User: Which surface of Colicin-D from Serratia rubidaea does this nanobody cover?

Target: MSNERNGGDQPGNELGWYAYPGDSQNAERELGKRLDKKFKHAAEFGIADTQKNHAALIKFRDAVTAHLTDRDTIKWGTYLPIKDSTVFFNTKTKNVVVLSGDNHFVSGWRLQEGTQQYKKCIEQGILG

Starting nanobody: EVQLVESGGGLVQAGGSLRLSCVASGITISGLLLAWYRQPPGNERDWVATILDENTKYADSVKGRFTVSRDNAKNTLYLQMNSLEPEDTATYYCWDRDRDIWGQGTLVTVSS

Folding the sequences together gives this model.
Amino acid sequence: MSNERNGGDQPGNELGWYAYPGDSQNAERELGKRLDKKFKHAAEFGIADTQKNHAALIKFRDAVTAHLTDRDTIKWGTYLPIKDSTVFFNTKTKNVVVLSGDNHFVSGWRLQEGTQQYKKCIEQGILG
Amino acid sequence: EVQLVESGGGLVQAGGSLRLSCVASGITISGLLLAWYRQPPGNERDWVATILDENTKYADSVKGRFTVSRDNAKNTLYLQMNSLEPEDTATYYCWDRDRDIWGQGTLVTVSS
């Protein structure tokens, strides 16, 4: 089965991190795998569910989407482990979401004020 | 050859203002993460401000008094410093994150 993806932004998500409509089954599967792998961070985005299931992953996806479209979220820096990645930092929650160069979800978590990770991100735009 | 050249430093009385410039050559600053640092006499280099596109961040000690900006047409980074205090006395450096390149610095002395 092909893993091809179509280009373009989704309505209401100007950051374009969603899977494209023309390949929705494959793209939704790949997004689900990435969210599943990173579900340990879901609580930091307000997800109370402790079990990883489809419903919980949908809540996590929606929370990540809300972060990316929040007016207090800015593009700020690069996540070093992923070439050409973009860090989307929310100035109120201190959460970050990382997208790859082709705008796919990589990870997200809450930055802790007072840590070196937070300091480097703020001062130099560097995570990782 | 990529170069960053700071200017605009000098002697100013407390409460005064200065605008520093950092002119880049050999690169286009549009889209780059650029920063100002300062080194007070006998001390380590401290972070002052960072700019990426239209977004800026400031050290707590300068927030509200200093403004970082850029003019892409002039390939120049600026630091507007207002309400200067003697503790702002330092050599100010601009920095390009991606190439880890620093300017030569420009000295700011704030007298009481």
């Amino acid at each position: 089965m092909s893993n091809e993806r179509n280009g373009g932004d989704q309505p209401g998500n100007e950051l374009g991190w969603y899977a494209y409509p023309g390949d929705s089954q494959n793209a939704e599967r790949e997004l689900g795998k990435r969210l599943d792998k990173k579900f340990k961070h879901a609580a930091e985005f307000g997800i109370a569910d402790t079990q990883k299931n489809h419903a919980a992953l949908i809540k996590f996806r929606d929370a990540v989407t809300a972060h990316l479209t929040d007016r207090d979220t800015i593009k700020w820096g690069t996540y070093l482990p992923i070439k050409d990645s973009t860090v989307f930092f929310n100035t109120k929650t201190k959460n970050v979401v990382v997208l790859s160069g082709d705008n796919h979800f990589v990870s997200g978590w809450r930055l802790q004020e007072g840590t070196q990770q937070y300091k480097k991100c703020i001062e130099q735009g560097i995570l990782g | 050859e990529v170069q960053l050249v700071e200017s605009g430093g000098g002697l100013v009385q407390a409460g005064g203002s200065l605008r520093l410039s950092c002119v880049a050559s050999g690169i286009t600053i549009s889209g780059l993460l650029l920063a100002w640092y300062r080194q007070p006499p006998g001390n380590e280099r401290d972070w002052v401000a960072t700019i990426l596109d239209e977004n800026t961040k400031y050290a707590d000690s300068v927030k509200g008094r200093f403004t970082v900006s850029r003019d892409n047409a002039k390939n120049t980074l600026y630091l507007q410093m207002n309400s200067l205090e003697p503790e702002d006395t330092a050599t100010y450096y601009c920095w390009d994150r991606d190439r880890d390149i620093w300017g030569q610095g420009t000295l700011v002395t704030v007298s009481s």

Advisor: It covers a strand around target Trp76, and a helix end and loop from Ile122 to Ile126. Numbering is sequential along each chain, not an antibody scheme. All structures and binding outcomes here are computed predictions, not measurements.

User: What does the first step, T50G+L52I, do to complex formation?

Advisor: Formation is predicted to be strongly disfavoured. Binder Thr50 and Leu52 start against target Trp76, and Thr50 hydrogen-bonds to the target's Glu123 backbone. The variant has no reliable pose, possibly because glycine removes that support.

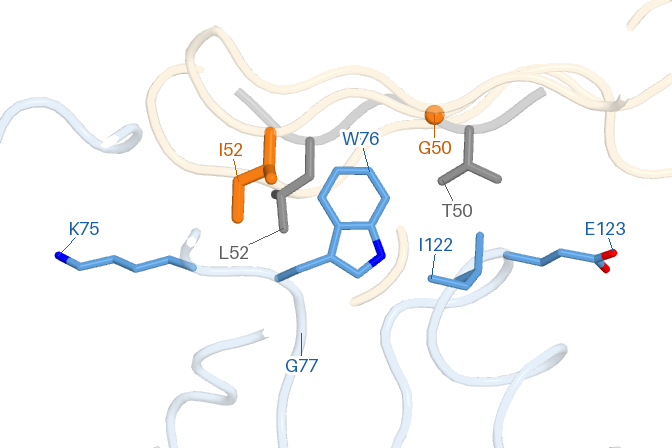
T50G+L52I near Trp76 and Glu123, with old side chains gray, new ones orange and target residues blue. These views use one predicted model apiece and draw its polar contacts as dashes; some don't hold up in repeat predictions, and the text doesn't count them.

User: Is formation favoured or disfavoured by L33H+K57W?

Advisor: Strongly disfavoured, in the prediction. Binder Leu33 originally touches target Gln124, while binder Lys57 lies against target Trp76 and Ile122. The new rings may fit poorly, but no dependable structure shows how.

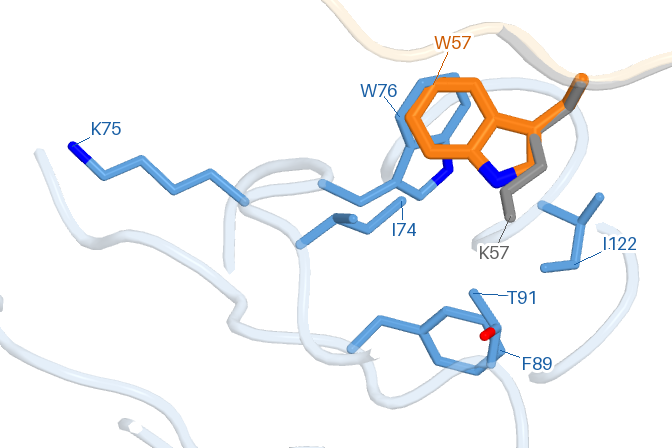
K57W overlaid on the earlier pose, near target Trp76, Phe89 and Ile122.

User: How would you describe the impact of N55S+R97N on binding?

Advisor: Very negative, by prediction. Binder Asn55 initially contacts target Ile74 and Trp76, and binder Arg97 hydrogen-bonds to the target backbone at Gln124 and Gly125. Shorter residues may not reach, though the variant's placement is uncertain.

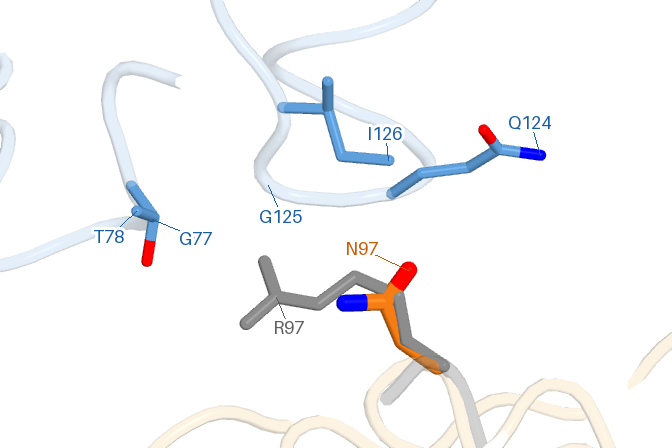
R97N overlaid on the earlier pose, near target Gln124, Gly125 and Ile126.

User: Predict the outcome of L52I+T56A.

Advisor: Complex formation is predicted to be favoured, making this the incumbent, the design that subsequent mutations build on. Binder position 52 still rests on target Trp76, and position 56 still only grazes it. Binder Leu33 gains contact with target Gly125, while binder Trp47 gains target Ile122 but loses its hydrogen bond to the Glu123 backbone. Subtle repacking may explain the gain, which cannot be assigned to either mutation alone.

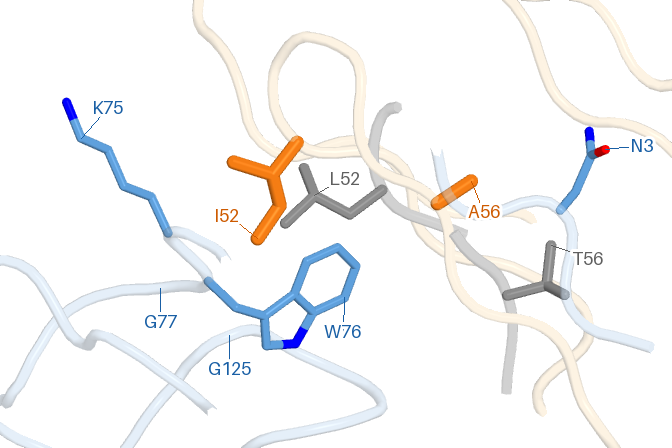
L52I+T56A near target Lys75, Trp76 and Gly77.

User: Does L33G+I52T favour or disfavour the complex?

Advisor: It is predicted to disfavour it heavily. In the incumbent, Leu33 meets target Gln124 and Gly125, and Ile52 meets target Trp76. No convincing pose remains, perhaps because both mutations remove nonpolar surface.

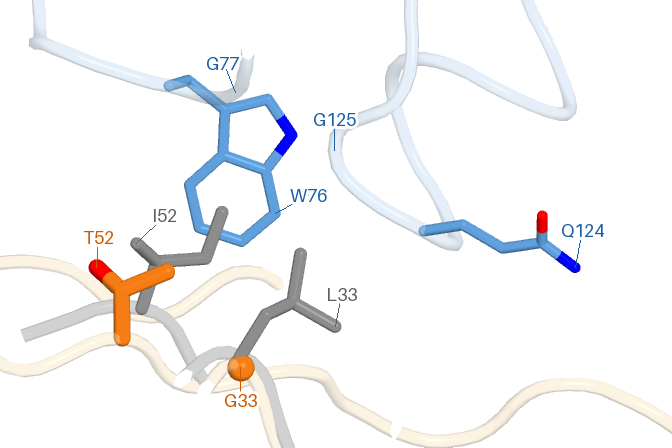
L33G+I52T near target Trp76, Gln124 and Gly125.

User: What is the impact of A56H+R97K?

Advisor: The expected impact is very negative. Binder Ala56 only brushes target Trp76, whereas binder Arg97 holds the target backbone and touches Ile126. Lysine may not reproduce arginine's spread of hydrogen-bond donors, but its contacts are unresolved here.

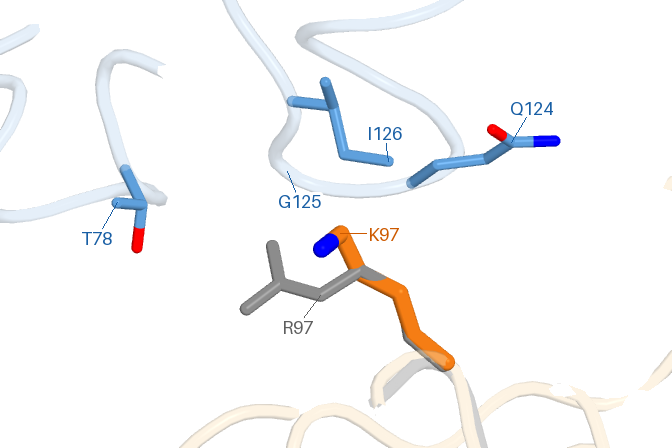
R97K overlaid on the earlier pose, near target Thr78, Gln124 and Gly125.

User: What happens with Y58N+R97T?

Advisor: Formation is predicted to be strongly disfavoured, with no trustworthy pose. Binder Tyr58 has no consistent target contact, so losing Arg97's backbone bonds is the simpler explanation, although Tyr58 could support the nanobody's own fold.

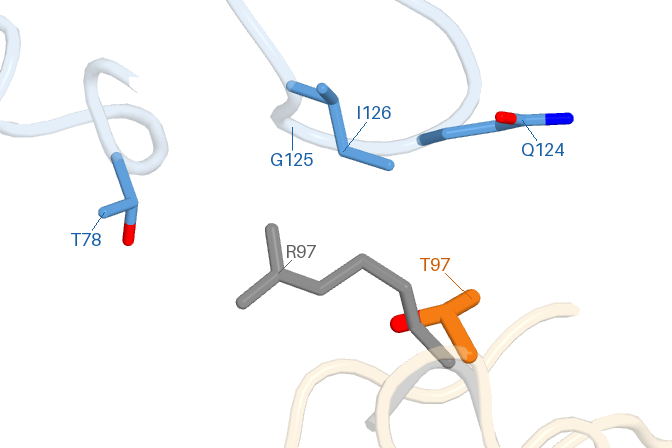
R97T overlaid on the earlier pose, near target Gln124, Gly125 and Ile126.

User: Is formation favoured or disfavoured by K57R+Y58F?

Advisor: Favoured, in the prediction, and this becomes the incumbent. Binder Lys57 touches target Trp76, Phe89 and Ile122; arginine exchanges Phe89 for Thr91 and sits near the like-charged target Lys94. Binder position 58 still makes no steady contact, and binder Leu33 loses target Gly125. These contacts do not readily explain the gain.

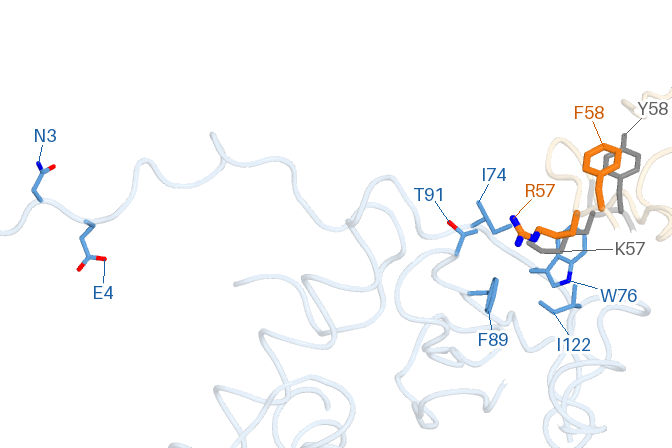
K57R+Y58F near target Trp76, Thr91 and Ile122.

User: How does I52F+R97Q affect binding?

Advisor: Very negatively, as modelled. Binder Ile52, against target Trp76, becomes bulkier, and binder Arg97 gives way to a shorter, neutral partner for the target backbone. Either could be responsible, and the variant cannot be placed reliably.

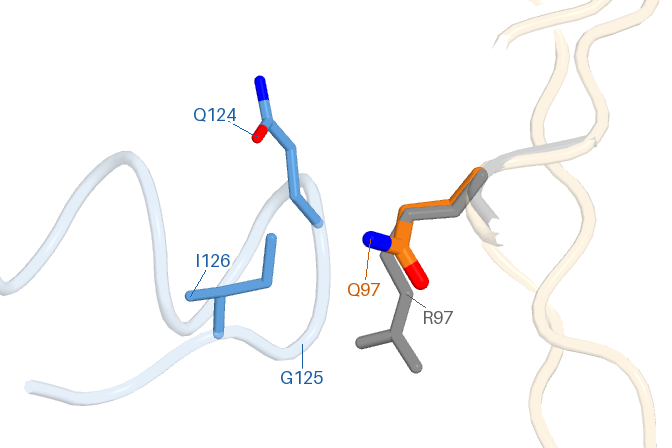
R97Q overlaid on the earlier pose, near target Gln124, Gly125 and Ile126.

User: Predict the outcome of N55S+A56L.

Advisor: Formation is predicted to be disfavoured. The incumbent's Asn55 touches target Ile74 and Trp76 and hydrogen-bonds to the Lys75 backbone. Serine keeps only Trp76, plausibly because it is shorter. Binder Leu56 merely skims that ring, as alanine does, and binder Arg57 loses target Thr91.

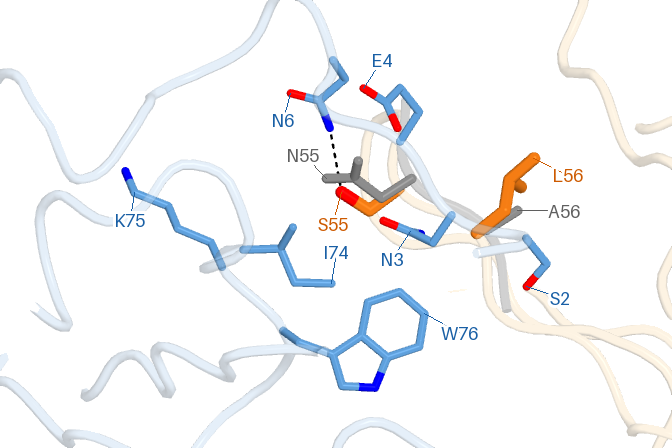
N55S+A56L near target Ile74, Lys75 and Trp76, with the old binder overlaid on the new pose.

User: Does I52Q+R97M favour or disfavour the complex?

Advisor: It is predicted to disfavour it, and the nanobody sits differently. Binder Gln52 loses target Trp76. Binder Met97 leaves arginine's site for target Pro81 and Ile82, with its backbone hydrogen-bonding to target Lys38. These contacts apparently do not repay the losses.

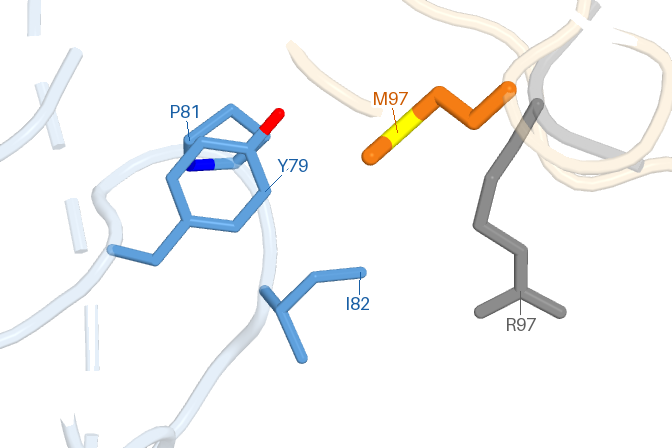
R97M near target Pro81 and Ile82, with the old binder overlaid on the new pose.

User: What is the impact of N55G+R57W?

Advisor: Very negative, by prediction, with no settled pose. Glycine removes the binder amide that bonds to target Lys75, and tryptophan may be too bulky for arginine's place among target Trp76, Thr91 and Ile122.

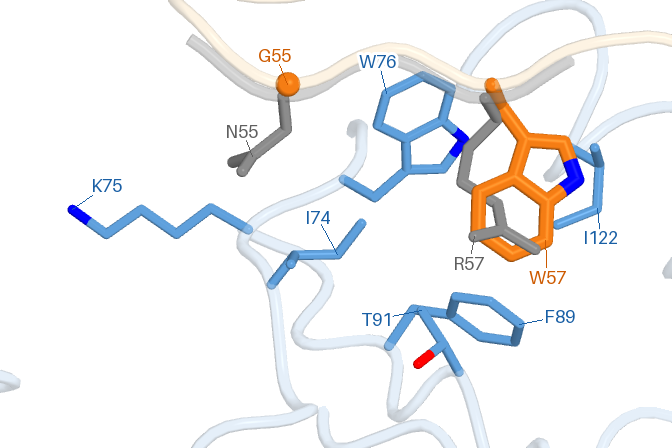
N55G+R57W near target Lys75, Trp76 and Ile122.

User: What happens with L33V+R57L?

Advisor: Formation is predicted to be favoured, giving a new incumbent. Binder Leu57 keeps target Trp76 and Ile122, trades Thr91 for Ile74 and Phe89, and removes the positive charge near target Lys94. Binder Val33 only grazes target Gln124, which leucine packed against. A better match to the hydrophobic patch probably helps, though this step does not separate the mutations.

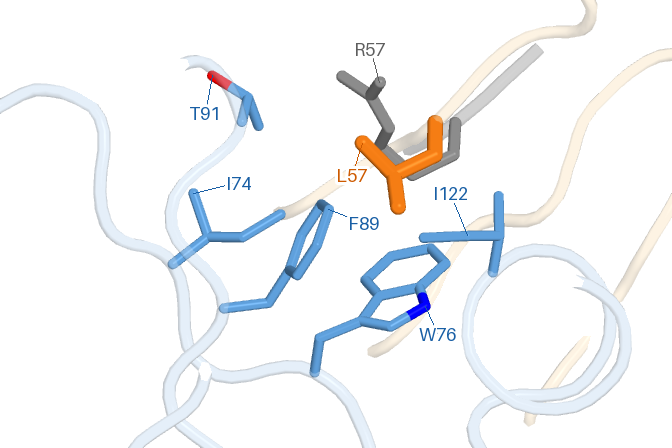
R57L near target Ile74, Trp76, Phe89 and Ile122.

User: Is formation favoured or disfavoured by R97K+D100N?

Advisor: Strongly disfavoured, as computed, with no credible pose. Binder Asp100 has no lasting target contact, so suspicion falls on losing binder Arg97's bonds to target Gln124 and Gly125, though an indirect effect of D100N is possible.

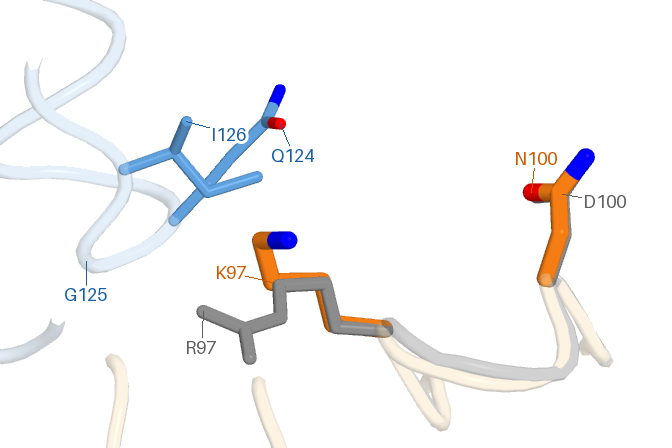
R97K+D100N overlaid on the earlier pose, near target Gln124, Gly125 and Ile126.

User: How does I52V+L57K affect binding?

Advisor: Very negatively, in the prediction. Binder Val52 retains target Trp76, binder Lys57 keeps all of leucine's partners except target Ile74, and binder Trp47 regains its bond to target Glu123. Reduced hydrophobic packing may contribute, but such modest changes hardly explain so large a drop.

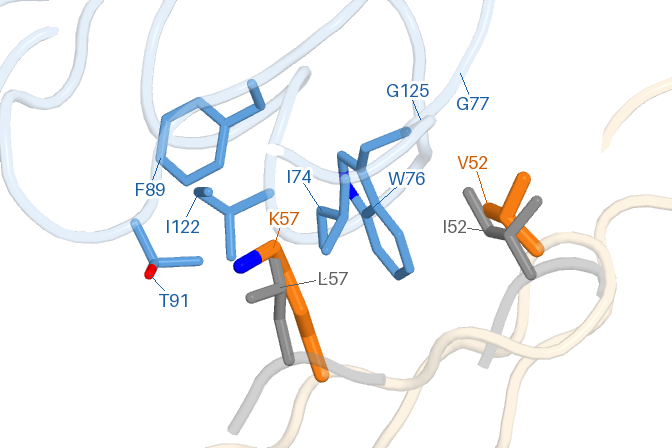
I52V+L57K near target Ile74, Trp76 and Phe89.

User: Predict the outcome of I52F+W95L.

Advisor: Formation is predicted to be disfavoured. Binder Phe52 keeps target Trp76 and adds Lys75 and Gly77. However, binder Leu95 loses tryptophan's contact with target Gln124, and binder Arg97 loses both backbone hydrogen bonds. Those losses seem to outweigh the extra packing.

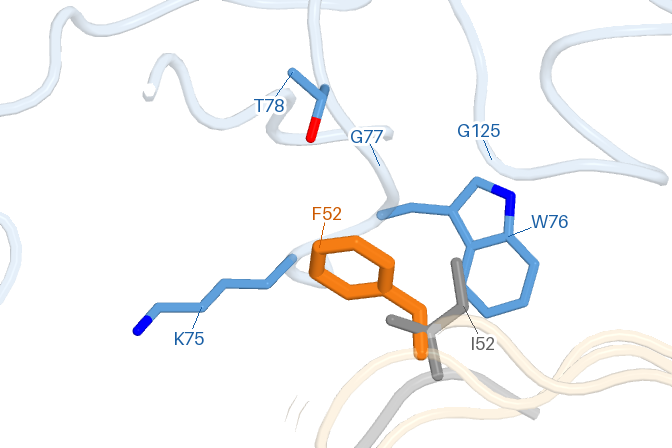
I52F near target Lys75, Trp76 and Gly77.

User: Does I52K+R97K favour or disfavour the complex?

Advisor: It is predicted to disfavour it heavily. Binder Lys52 still touches target Trp76, but brings charge to a nonpolar contact. Binder Lys97 still lies against target Gln124 and Ile126 without arginine's backbone bonds, suggesting that packing alone is insufficient there.

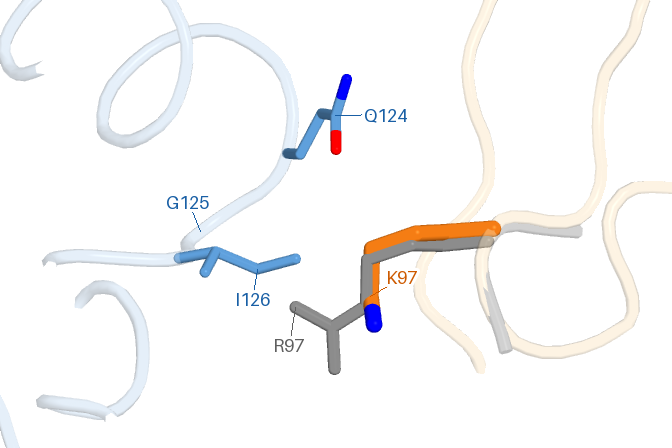
R97K near target Gln124, Gly125 and Ile126.

User: Which design is best overall, and what does this target want?

Advisor: The best carries L33V+L52I+T56A+K57L+Y58F. It is predicted to bind far better than the start, with a confidently modelled interface.

Final nanobody: EVQLVESGGGLVQAGGSLRLSCVASGITISGLVLAWYRQPPGNERDWVATIIDENALFADSVKGRFTVSRDNAKNTLYLQMNSLEPEDTATYYCWDRDRDIWGQGTLVTVSS

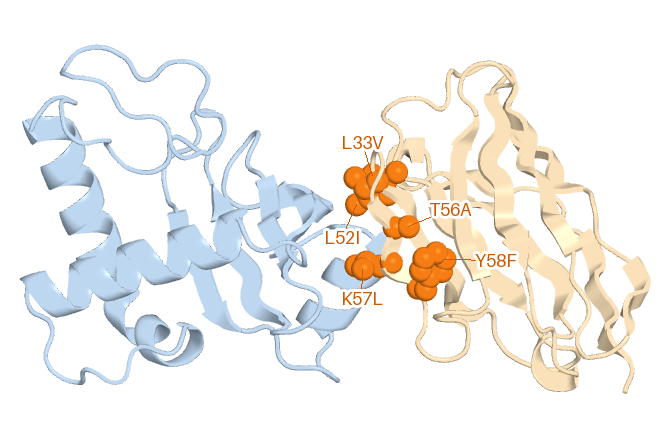
The final complex, with the target pale blue, the binder pale orange and side chains that differ from the start as orange spheres.

The predictions favour medium-sized hydrophobic side chains around target Trp76: binder Ile52 on the ring, and binder Leu57 also reaching target Ile74, Phe89 and Ile122. They favour polar groups that reach the target backbone, from binder Thr50 to Glu123, Asn55 to Lys75, and Arg97 to Gln124 and Gly125. Binder Trp47 and Trp95 add broad aromatic packing against the target's helix end.

They argue against replacing binder Arg97, shrinking Thr50, Asn55 or Trp95, and placing tryptophan at 57 or polar residues at 52. Every step pairs two mutations, so each of these preferences remains an inference.